Notes on a minibinder for a PAZ domain

The binder covers a face of the target where exposed aromatic rings lie among charged side chains, arginines above all. The target is a PAZ domain-containing protein from the nematode Caenorhabditis remanei, and PAZ domains are best known for holding the ends of small RNAs. The binder is a 77-residue minibinder that lays one helix and two neighboring strands over this face. Structures and outcomes alike come from a computer model that predicts each interface and judges it; nothing here was measured.

Target sequence: MNNSESLRHFLNRECPRWDLRNNIPLVNDRLASFGNLSVSFLHRPQRDPILGRIVIERFNAMDAYFWYRRCKKWMSIEDYFLVHYGYDVRYPKGYVCRLLPAEYKEADCEVGSDNLFPLEVLLINH

Starting binder sequence: GETVEFTVKGERGATVLYNSVYELGFRVIKAGKESDDIWALIVEVESEEEKKRAEAIYKAFLALSDEEFEELYEKYN

A model of the two together, with the target as the first chain:
């Protein structure tokens, strides 16, 4: 529909070597300098884009967890995306991102399920 | 907002600490495994007073006896 690119492609252009863990603070400073970006998601393409600031977290989709209070269990972001969205994360060792301000919250999910995304699912709209 | 980060050993410890801060009104904005046996919980704080309160909860958690820990674990799990 509009001009969009994956966050990975955007970072490859704007933040060389963004994937090195030591660079995360510098990458987040650079992302903050762009302010709110128009963001769409691969796992829910019918939803309207949202405006937000992107923050990269040091945890991978397979290692980032939230407490799923309904089942009294820790659930990884990778598992959550498969179970709830049917989305099989392609890069489980890829970072997760937060989108600020947090716009989604499920009553039974305490951390991350509404505010943490595998980096691979974010699209930047221009 | 500001954050504080707490490290804790094991999934059981993460469960107890998470629920202890949650019940006292704190938001854990992310959790993750640093290794198979080490977890990190990142807690959002809005003031220096909240930071001190969150740190006090963590210190109390670290001081739990085995009996106190098991009691809390069964409460939350």
């Amino acid at each position: 529909m509009n001009n969009s690119e994956s966050l990975r492609h955007f970072l490859n252009r704007e933040c060389p070597r963004w994937d090195l863990r030591n660079n995360i603070p510098l990458v987040n400073d650079r992302l903050a300098s762009f302010g709110n970006l128009s963001v769409s998601f691969l796992h829910r393409p019918q939803r309207d884009p949202i405006l937000g600031r992107i923050v990269i977290e040091r945890f991978n989709a397979m290692d980032a967890y939230f407490w799923y209070r309904r089942c009294k269990k820790w659930m990884s972001i990778e598992d959550y995306f498969l179970v709830h969205y049917g989305y099989d994360v392609r890069y489980p060792k890829g970072y997760v991102c937060r989108l600020l301000p947090a716009e989604y919250k499920e009553a039974d999910c305490e951390v991350g399920s509404d505010n943490l995304f595998p980096l691979e699912v974010l699209l930047i709209n221009h | 907002g500001e954050t504080v980060e707490f490290t804790v050993k094991g999934e059981r410890g993460a469960t107890v600490l998470y629920n202890s801060v949650y019940e006292l009104g704190f938001r854990v904005i992310k959790a993750g495994k640093e290794s198979d046996d080490i977890w990190a919980l990142i807690v959002e704080v809005e003031s220096e007073e909240e930071k001190k309160r969150a740190e006090a909860i963590y210190k109390a958690f670290l001081a739990l006896s085995d009996e106190e820990f098991e009691e809390l674990y069964e409460k939350y799990n």

In the starting model, the binder's first helix set Glu11, Ala14, Thr15 and Tyr18 against the target's Trp67 and Trp74. The binder's second strand ran alongside a target strand, with backbone hydrogen bonds from Ala31 to the target's Tyr65 and from Lys33 to its Asp63. The third strand placed Trp39 on the target's Tyr65 and Trp74, and Ile42 on its Phe59. Binder Glu5 and Glu34 both formed salt bridges with the target's Arg58. Each variant below was compared with the parent, meaning the best design up to that point.

The first variant changed valine 28 to asparagine. Val28 sat in the loop before the second strand and only grazed the target's Val111. The variant's predicted affinity for the target increased, and it became the parent. Asn28 itself made no lasting contact, but nearby binder Lys30 now lay against the target's Leu116, and binder Glu44 formed a salt bridge with its Arg98. A polar side chain probably suits this exposed loop better than valine, though the contacts support that only indirectly.

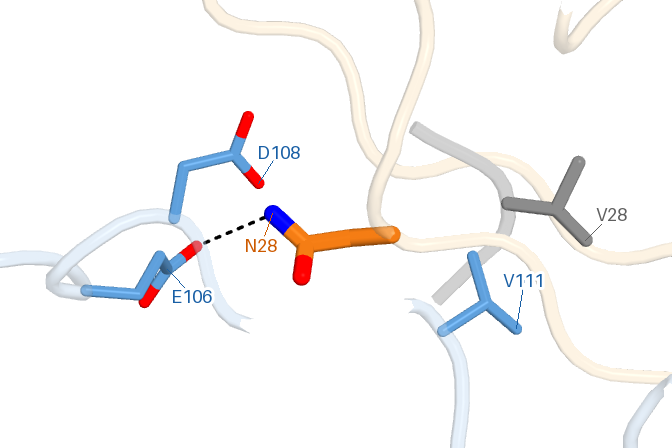
Close-up of valine 28 to asparagine, with the old side chain in gray, the new one in orange and the target's Glu106, Asp108 and Val111 in blue. Dashes in these pictures mark polar contacts in a single prediction; the discussion ignores those that don't recur across predictions.

The next edit was serine 47 to asparagine, in the loop after the third strand, where Ser47 touched nothing on the target. The model put this binder about on par with the parent, which stayed in place. Asn47 made no steady contact either, so a swap of one small polar residue for another had little to act on.

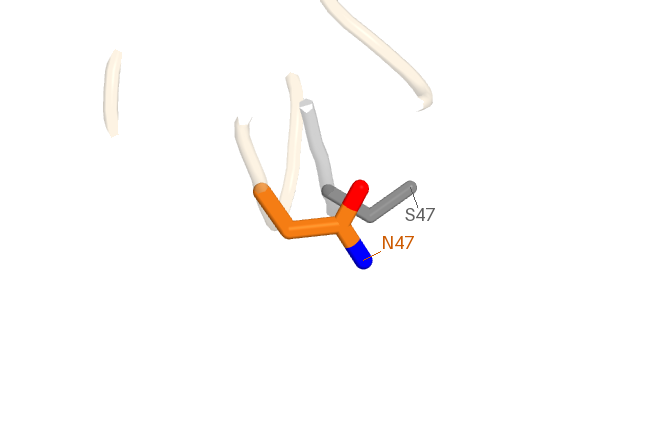
Close-up of serine 47 to asparagine, with no target residue close enough to be drawn.

A double variant combined isoleucine 42 to phenylalanine with glutamate 46 to alanine. Ile42, on the third strand, packed against the target's Phe59; Glu46, in the loop beyond, had no steady partner. The predicted outcome was a large loss of binding, and the parent was kept. The model no longer placed the binder with confidence, so there were no new contacts to read. The larger ring may have crowded the spot beside Phe59, but the two edits were not separated.

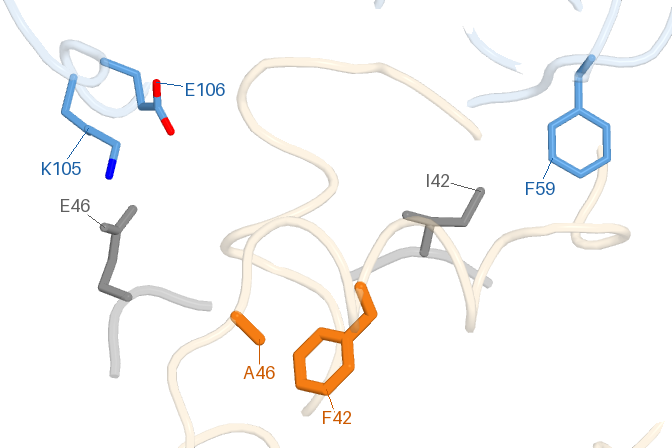
Close-up of isoleucine 42 to phenylalanine and glutamate 46 to alanine, laid onto the earlier design's pose, with the target's Phe59, Lys105 and Glu106.

Another pair joined alanine 31 to tyrosine with tyrosine 76 to phenylalanine. Ala31, in the second strand, bonded through its backbone to the target's Tyr65 and lay against Tyr65 and Trp74. Tyr76, in the last helix, came only marginally near the target's Trp67 and Lys72. Together the edits appeared to impair predicted binding severely, and the parent did not change. The placement was again too uncertain to interpret. Tyrosine is far bulkier than alanine, which is a likely problem at a close-packed strand, but this pair alone could not prove it.

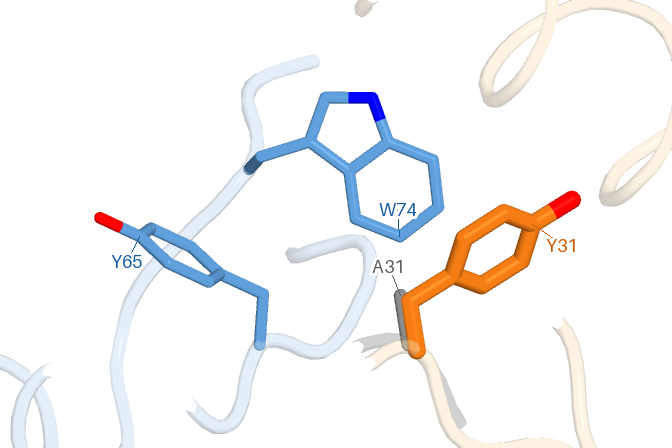
Close-up of alanine 31 to tyrosine, with the target's Tyr65 and Trp74.

Asparagine 28 to phenylalanine was then tried together with glutamate 44 to glutamine. Asn28 had no steady contact, while Glu44, on the third strand, held its salt bridge with the target's Arg98. The pair made predicted binding weaker, and the parent stood. Phe28 found no lasting partner, and Gln44 only brushed Arg98. Glutamine carries no charge, so the salt bridge was lost; an exposed aromatic ring in the loop may also have counted against the variant. The two effects could not be told apart here.

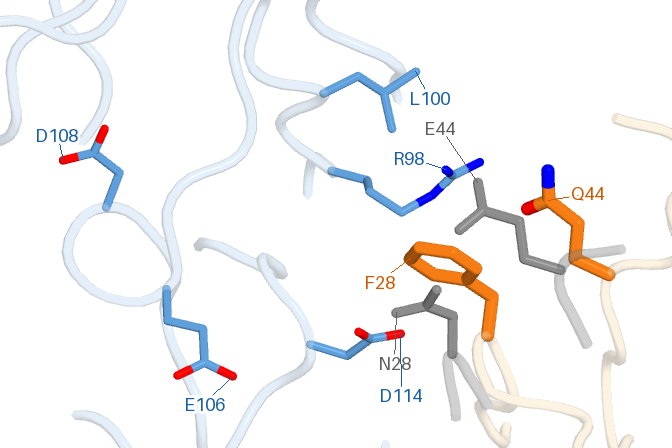
Close-up of glutamate 44 to glutamine and asparagine 28 to phenylalanine, with the target's Arg98, Leu100, Glu106, Asp108 and Asp114.

Lysine 33 to proline altered the second strand, where Lys33 bonded through its backbone to the target's Asp63 and packed on its Tyr65. The variant's predicted affinity fell sharply, and the parent was retained. Pro33 still lay against Asp63, but the backbone bond and the Tyr65 contact were gone, and binder Glu34 came away from the target's Phe59. Proline has no backbone N–H and fits poorly within a strand, which probably explains the damage.

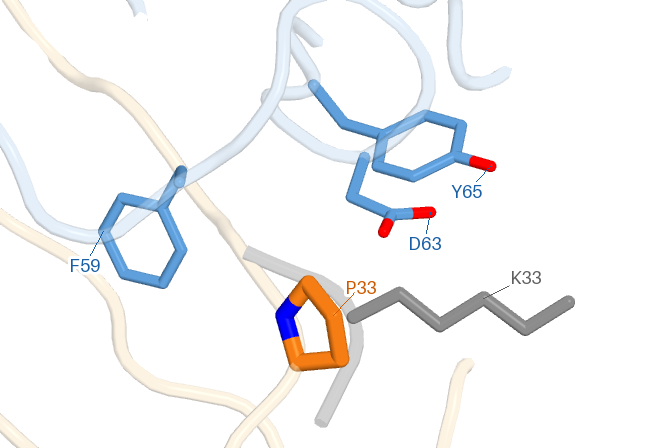
Close-up of lysine 33 to proline, with the target's Phe59, Asp63 and Tyr65.

Glutamate 44 to glutamine came back, this time with glycine 1 to glutamate. Gly1, at the binder's flexible start, had no steady contact, and Glu44 still bridged to the target's Arg98. The model judged this binder likely on par with the parent, which was not replaced. Glu1 now packed on the target's Leu100, Gln44 lost the salt bridge, and binder Glu34 gained one with the target's Arg21. The new contacts may have offset the lost one, so the Glu44 bridge did not look indispensable.

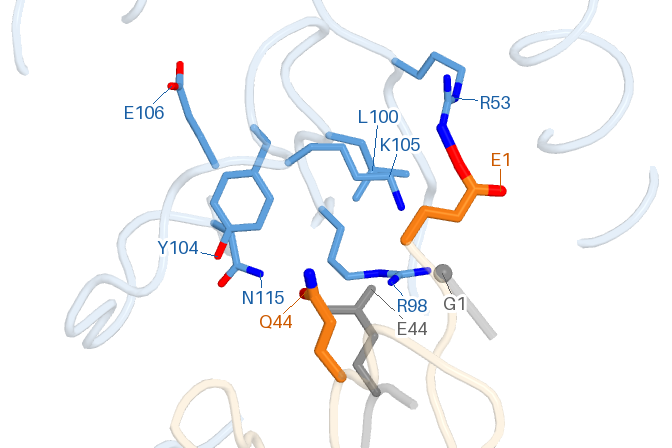
Close-up of glutamate 44 to glutamine and glycine 1 to glutamate, with the target's Arg53, Arg98, Leu100, Tyr104, Lys105, Glu106 and Asn115.

Glutamate 46 to aspartate shortened an acidic side chain in the loop after the third strand, one with no steady target contact. The predicted outcome was no real change in binding, and the parent remained. Asp46 also made no steady contact. The charge was preserved, and nothing at the interface seemed to depend on the side chain's length.

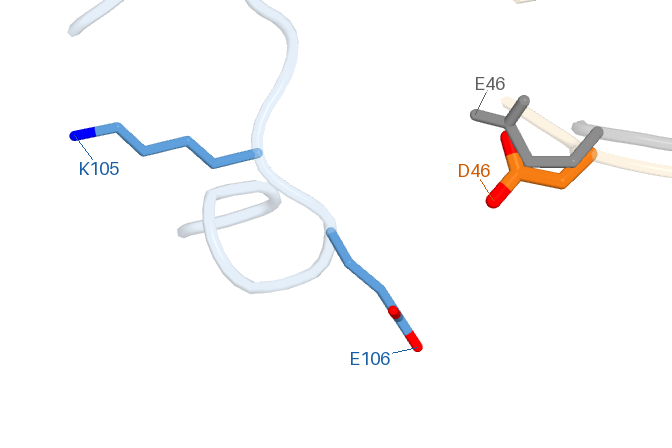
Close-up of glutamate 46 to aspartate, with the target's Lys105 and Glu106.

Tryptophan 39 to methionine took away a large ring from the third strand, where Trp39 packed on the target's Tyr65 and Trp74. The edit appeared to impair predicted binding by a wide margin, and the parent was kept. No trustworthy placement emerged, so the contacts of Met39 could not be read. Methionine is greasy but smaller and not aromatic, and it probably could not replace the ring between two aromatic target residues.

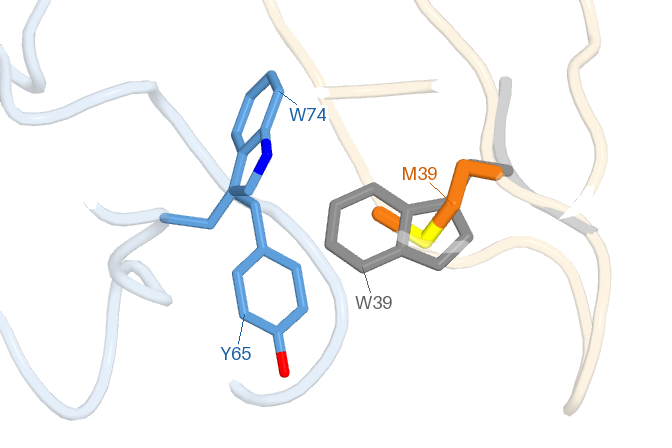
Close-up of tryptophan 39 to methionine, laid onto the earlier design's pose, with the target's Tyr65 and Trp74.

Alanine 31 to arginine tested the second strand with a single edit. Ala31 still made its backbone bond to the target's Tyr65 and lay on Tyr65 and Trp74. The edit made predicted binding far weaker, and the parent held. The model again lost confidence in the placement. A long, charged side chain probably does not fit where a small one sits close to the target. That agrees with the earlier tyrosine pair, and here no second edit clouded the result.

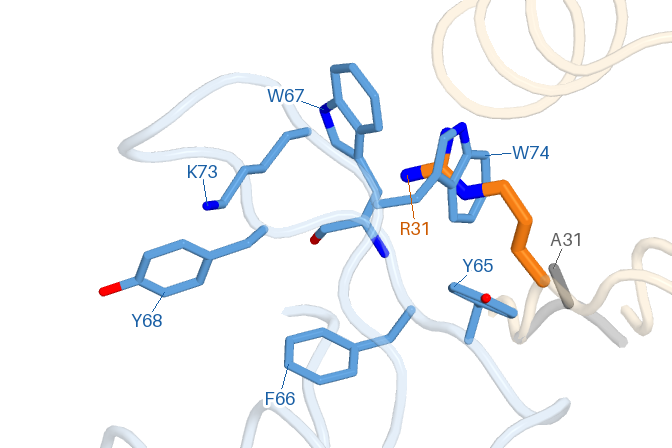
Close-up of alanine 31 to arginine, laid onto the earlier design's pose, with the target's Tyr65, Phe66, Trp67, Tyr68, Lys73 and Trp74.

Lysine 33 to arginine kept a positive charge at the position where proline had been tried. Lys33 bonded through its backbone to the target's Asp63 and packed on Tyr65. The variant's predicted affinity was maintained, and the parent stayed as it was. Arg33 preserved both contacts and added a salt bridge with Asp63. The extra bridge brought no visible gain, perhaps because lysine already served this acidic spot well enough.

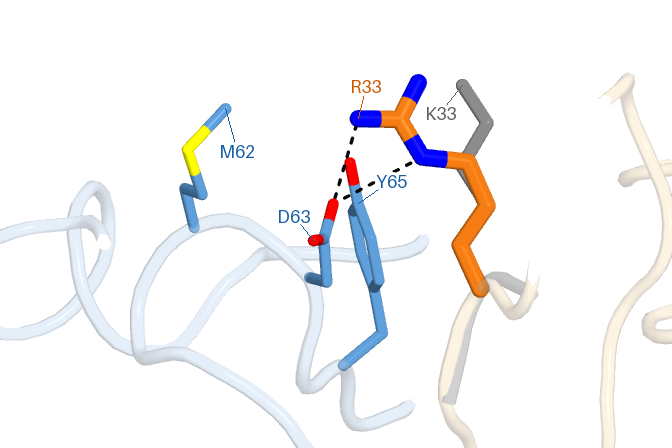
Close-up of lysine 33 to arginine, with the target's Met62, Asp63 and Tyr65.

Isoleucine 42 to valine was paired with asparagine 77 to tyrosine. Ile42 packed on the target's Phe59, and Asn77, the binder's last residue, only skimmed its Trp67 and Lys72. The model rated the binder likely looser than the parent, which was retained. Val42 still met Phe59 and Tyr77 just reached Lys72, but binder Glu34 no longer packed on Phe59. Valine's smaller side chain may fill the space by Phe59 less well, though the share of each edit is unknown.

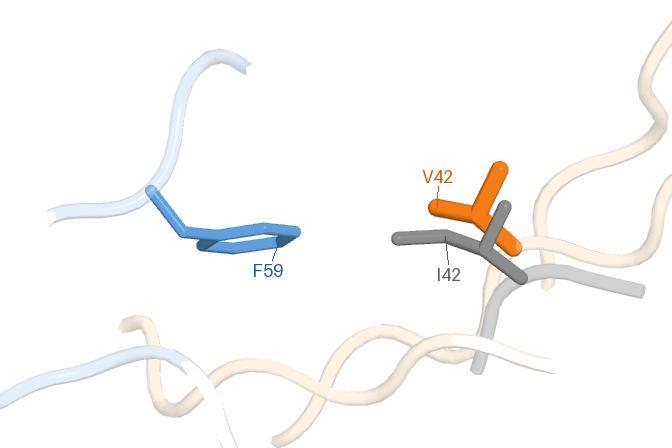
Close-up of isoleucine 42 to valine, with the target's Phe59.

Lysine 30 to tryptophan and glutamate 34 to leucine were made together in the second strand. Lys30 lay against the target's Leu116; Glu34 bridged to its Arg58 and packed on its Phe59. The predicted outcome was a large gain in binding, and this variant became the parent. Trp30 packed on the target's Glu57, Phe59, Ala64 and Leu116, while Leu34 kept Phe59 but gave up the Arg58 bridge. Binder Gly1 gained a backbone hydrogen bond to Arg98 and Glu44 one to Asn115, while Asn19 lost its bond to Arg69. Greater nonpolar contact probably outweighed the losses, but the edits were not tested apart.

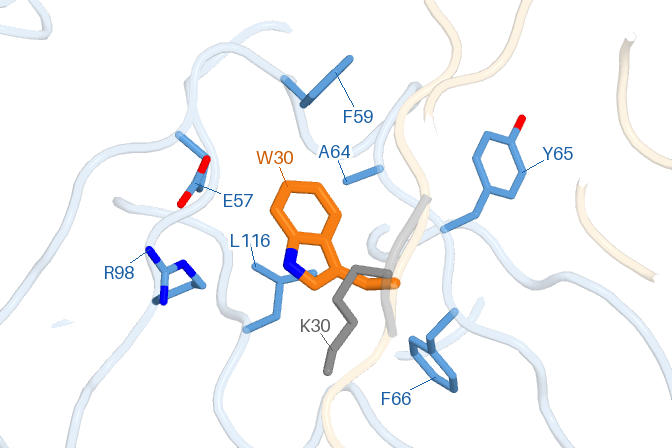
Close-up of lysine 30 to tryptophan, with the target's Glu57, Phe59, Ala64, Tyr65, Phe66, Arg98 and Leu116.

Tyrosine 18 to threonine was combined with a second use of tryptophan 39 to methionine. Tyr18, in the first helix, packed on the target's Trp67 and Trp74, and Trp39 on its Tyr65 and Trp74. The pair appeared to impair predicted binding, and the parent remained. Thr18 kept only Trp74 and Met39 only Tyr65, and contacts from binder Gly1, Lys33 and Leu41 also fell away. Losing two aromatic rings from an aromatic patch is the likely reason, with the shares unresolved.

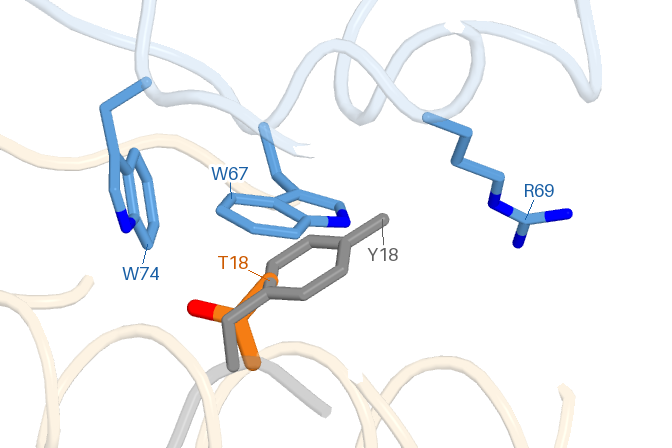
Close-up of tyrosine 18 to threonine, with the target's Trp67, Arg69 and Trp74.

Glycine 1 to glutamine changed the binder's first residue, whose backbone was bonded to the target's Arg98. The edit made predicted binding no different, and the parent was kept. Gln1 made only light contact with Arg98 and Leu100, and the backbone bond was gone. This flexible end probably contributes little.

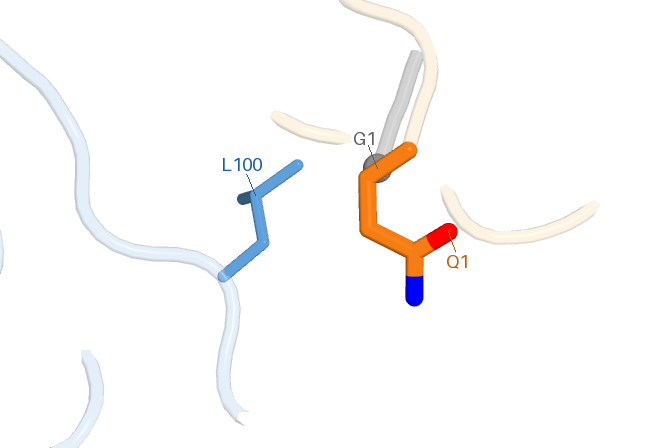
Close-up of glycine 1 to glutamine, with the target's Leu100.

Serine 47 to asparagine was repeated on the newer parent, with Ser47 still clear of the target. The predicted affinity was once more maintained, and the parent stood. Asn47 touched nothing, although binder Glu44 lost its hydrogen bond to the target's Asn115. That loss had no clear effect on the prediction.

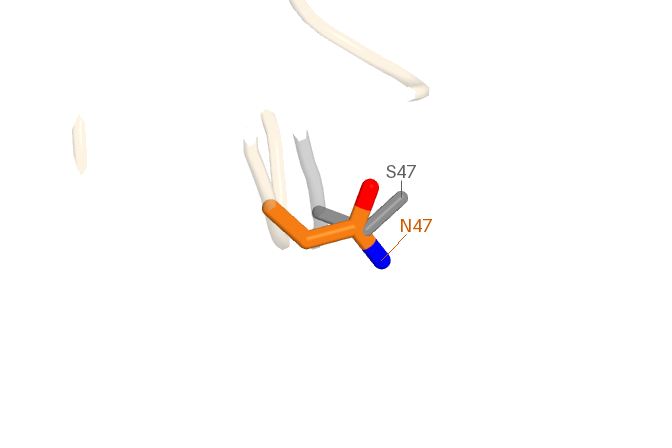
Close-up of serine 47 to asparagine on the later parent, with no target residue close enough to be drawn.

The best design overall therefore carried three changes from the start: valine 28 to asparagine, lysine 30 to tryptophan and glutamate 34 to leucine. It was predicted to bind far better than the starting design, with a confidently modelled interface.

Final binder sequence: GETVEFTVKGERGATVLYNSVYELGFRNIWAGKLSDDIWALIVEVESEEEKKRAEAIYKAFLALSDEEFEELYEKYN

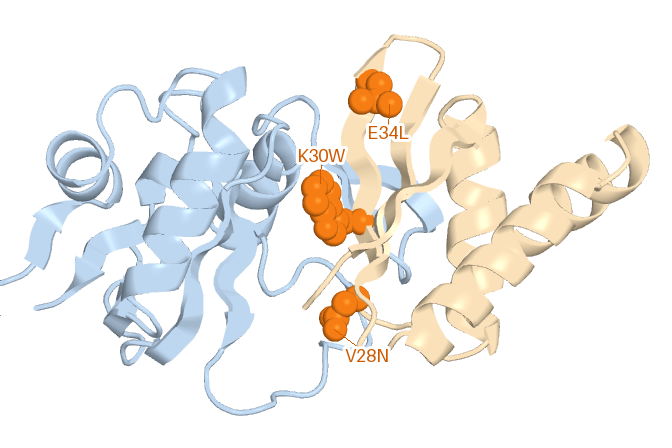
The whole final complex, with the target in pale blue, the binder in pale orange and the side chains that differ from the start as orange spheres.

What the predictions favor for this target is a binder that matches its aromatic patch and pairs closely with its strand. Position 39 called for a large aromatic side chain against the target's Tyr65 and Trp74, and Tyr18 probably helps in the same way at Trp67 and Trp74. Position 31 needed to stay small, since neither tyrosine nor arginine was tolerated in the variants tried. Position 33 accepted lysine or arginine near the target's Asp63, but not proline. Around the target's Phe59 and Leu116, nonpolar bulk at positions 30 and 34 looked valuable as a pair, while isoleucine remained the safest choice seen at 42. Acidic residues at 5 and 44 suit the target's Arg58 and Arg98, though the bridge from 44 seemed replaceable. In the loop at 28, asparagine was favored over valine, and phenylalanine is best avoided, with some doubt because it was tested alongside another edit. Positions 1, 46 and 47 offered little to gain from the conservative changes tried there.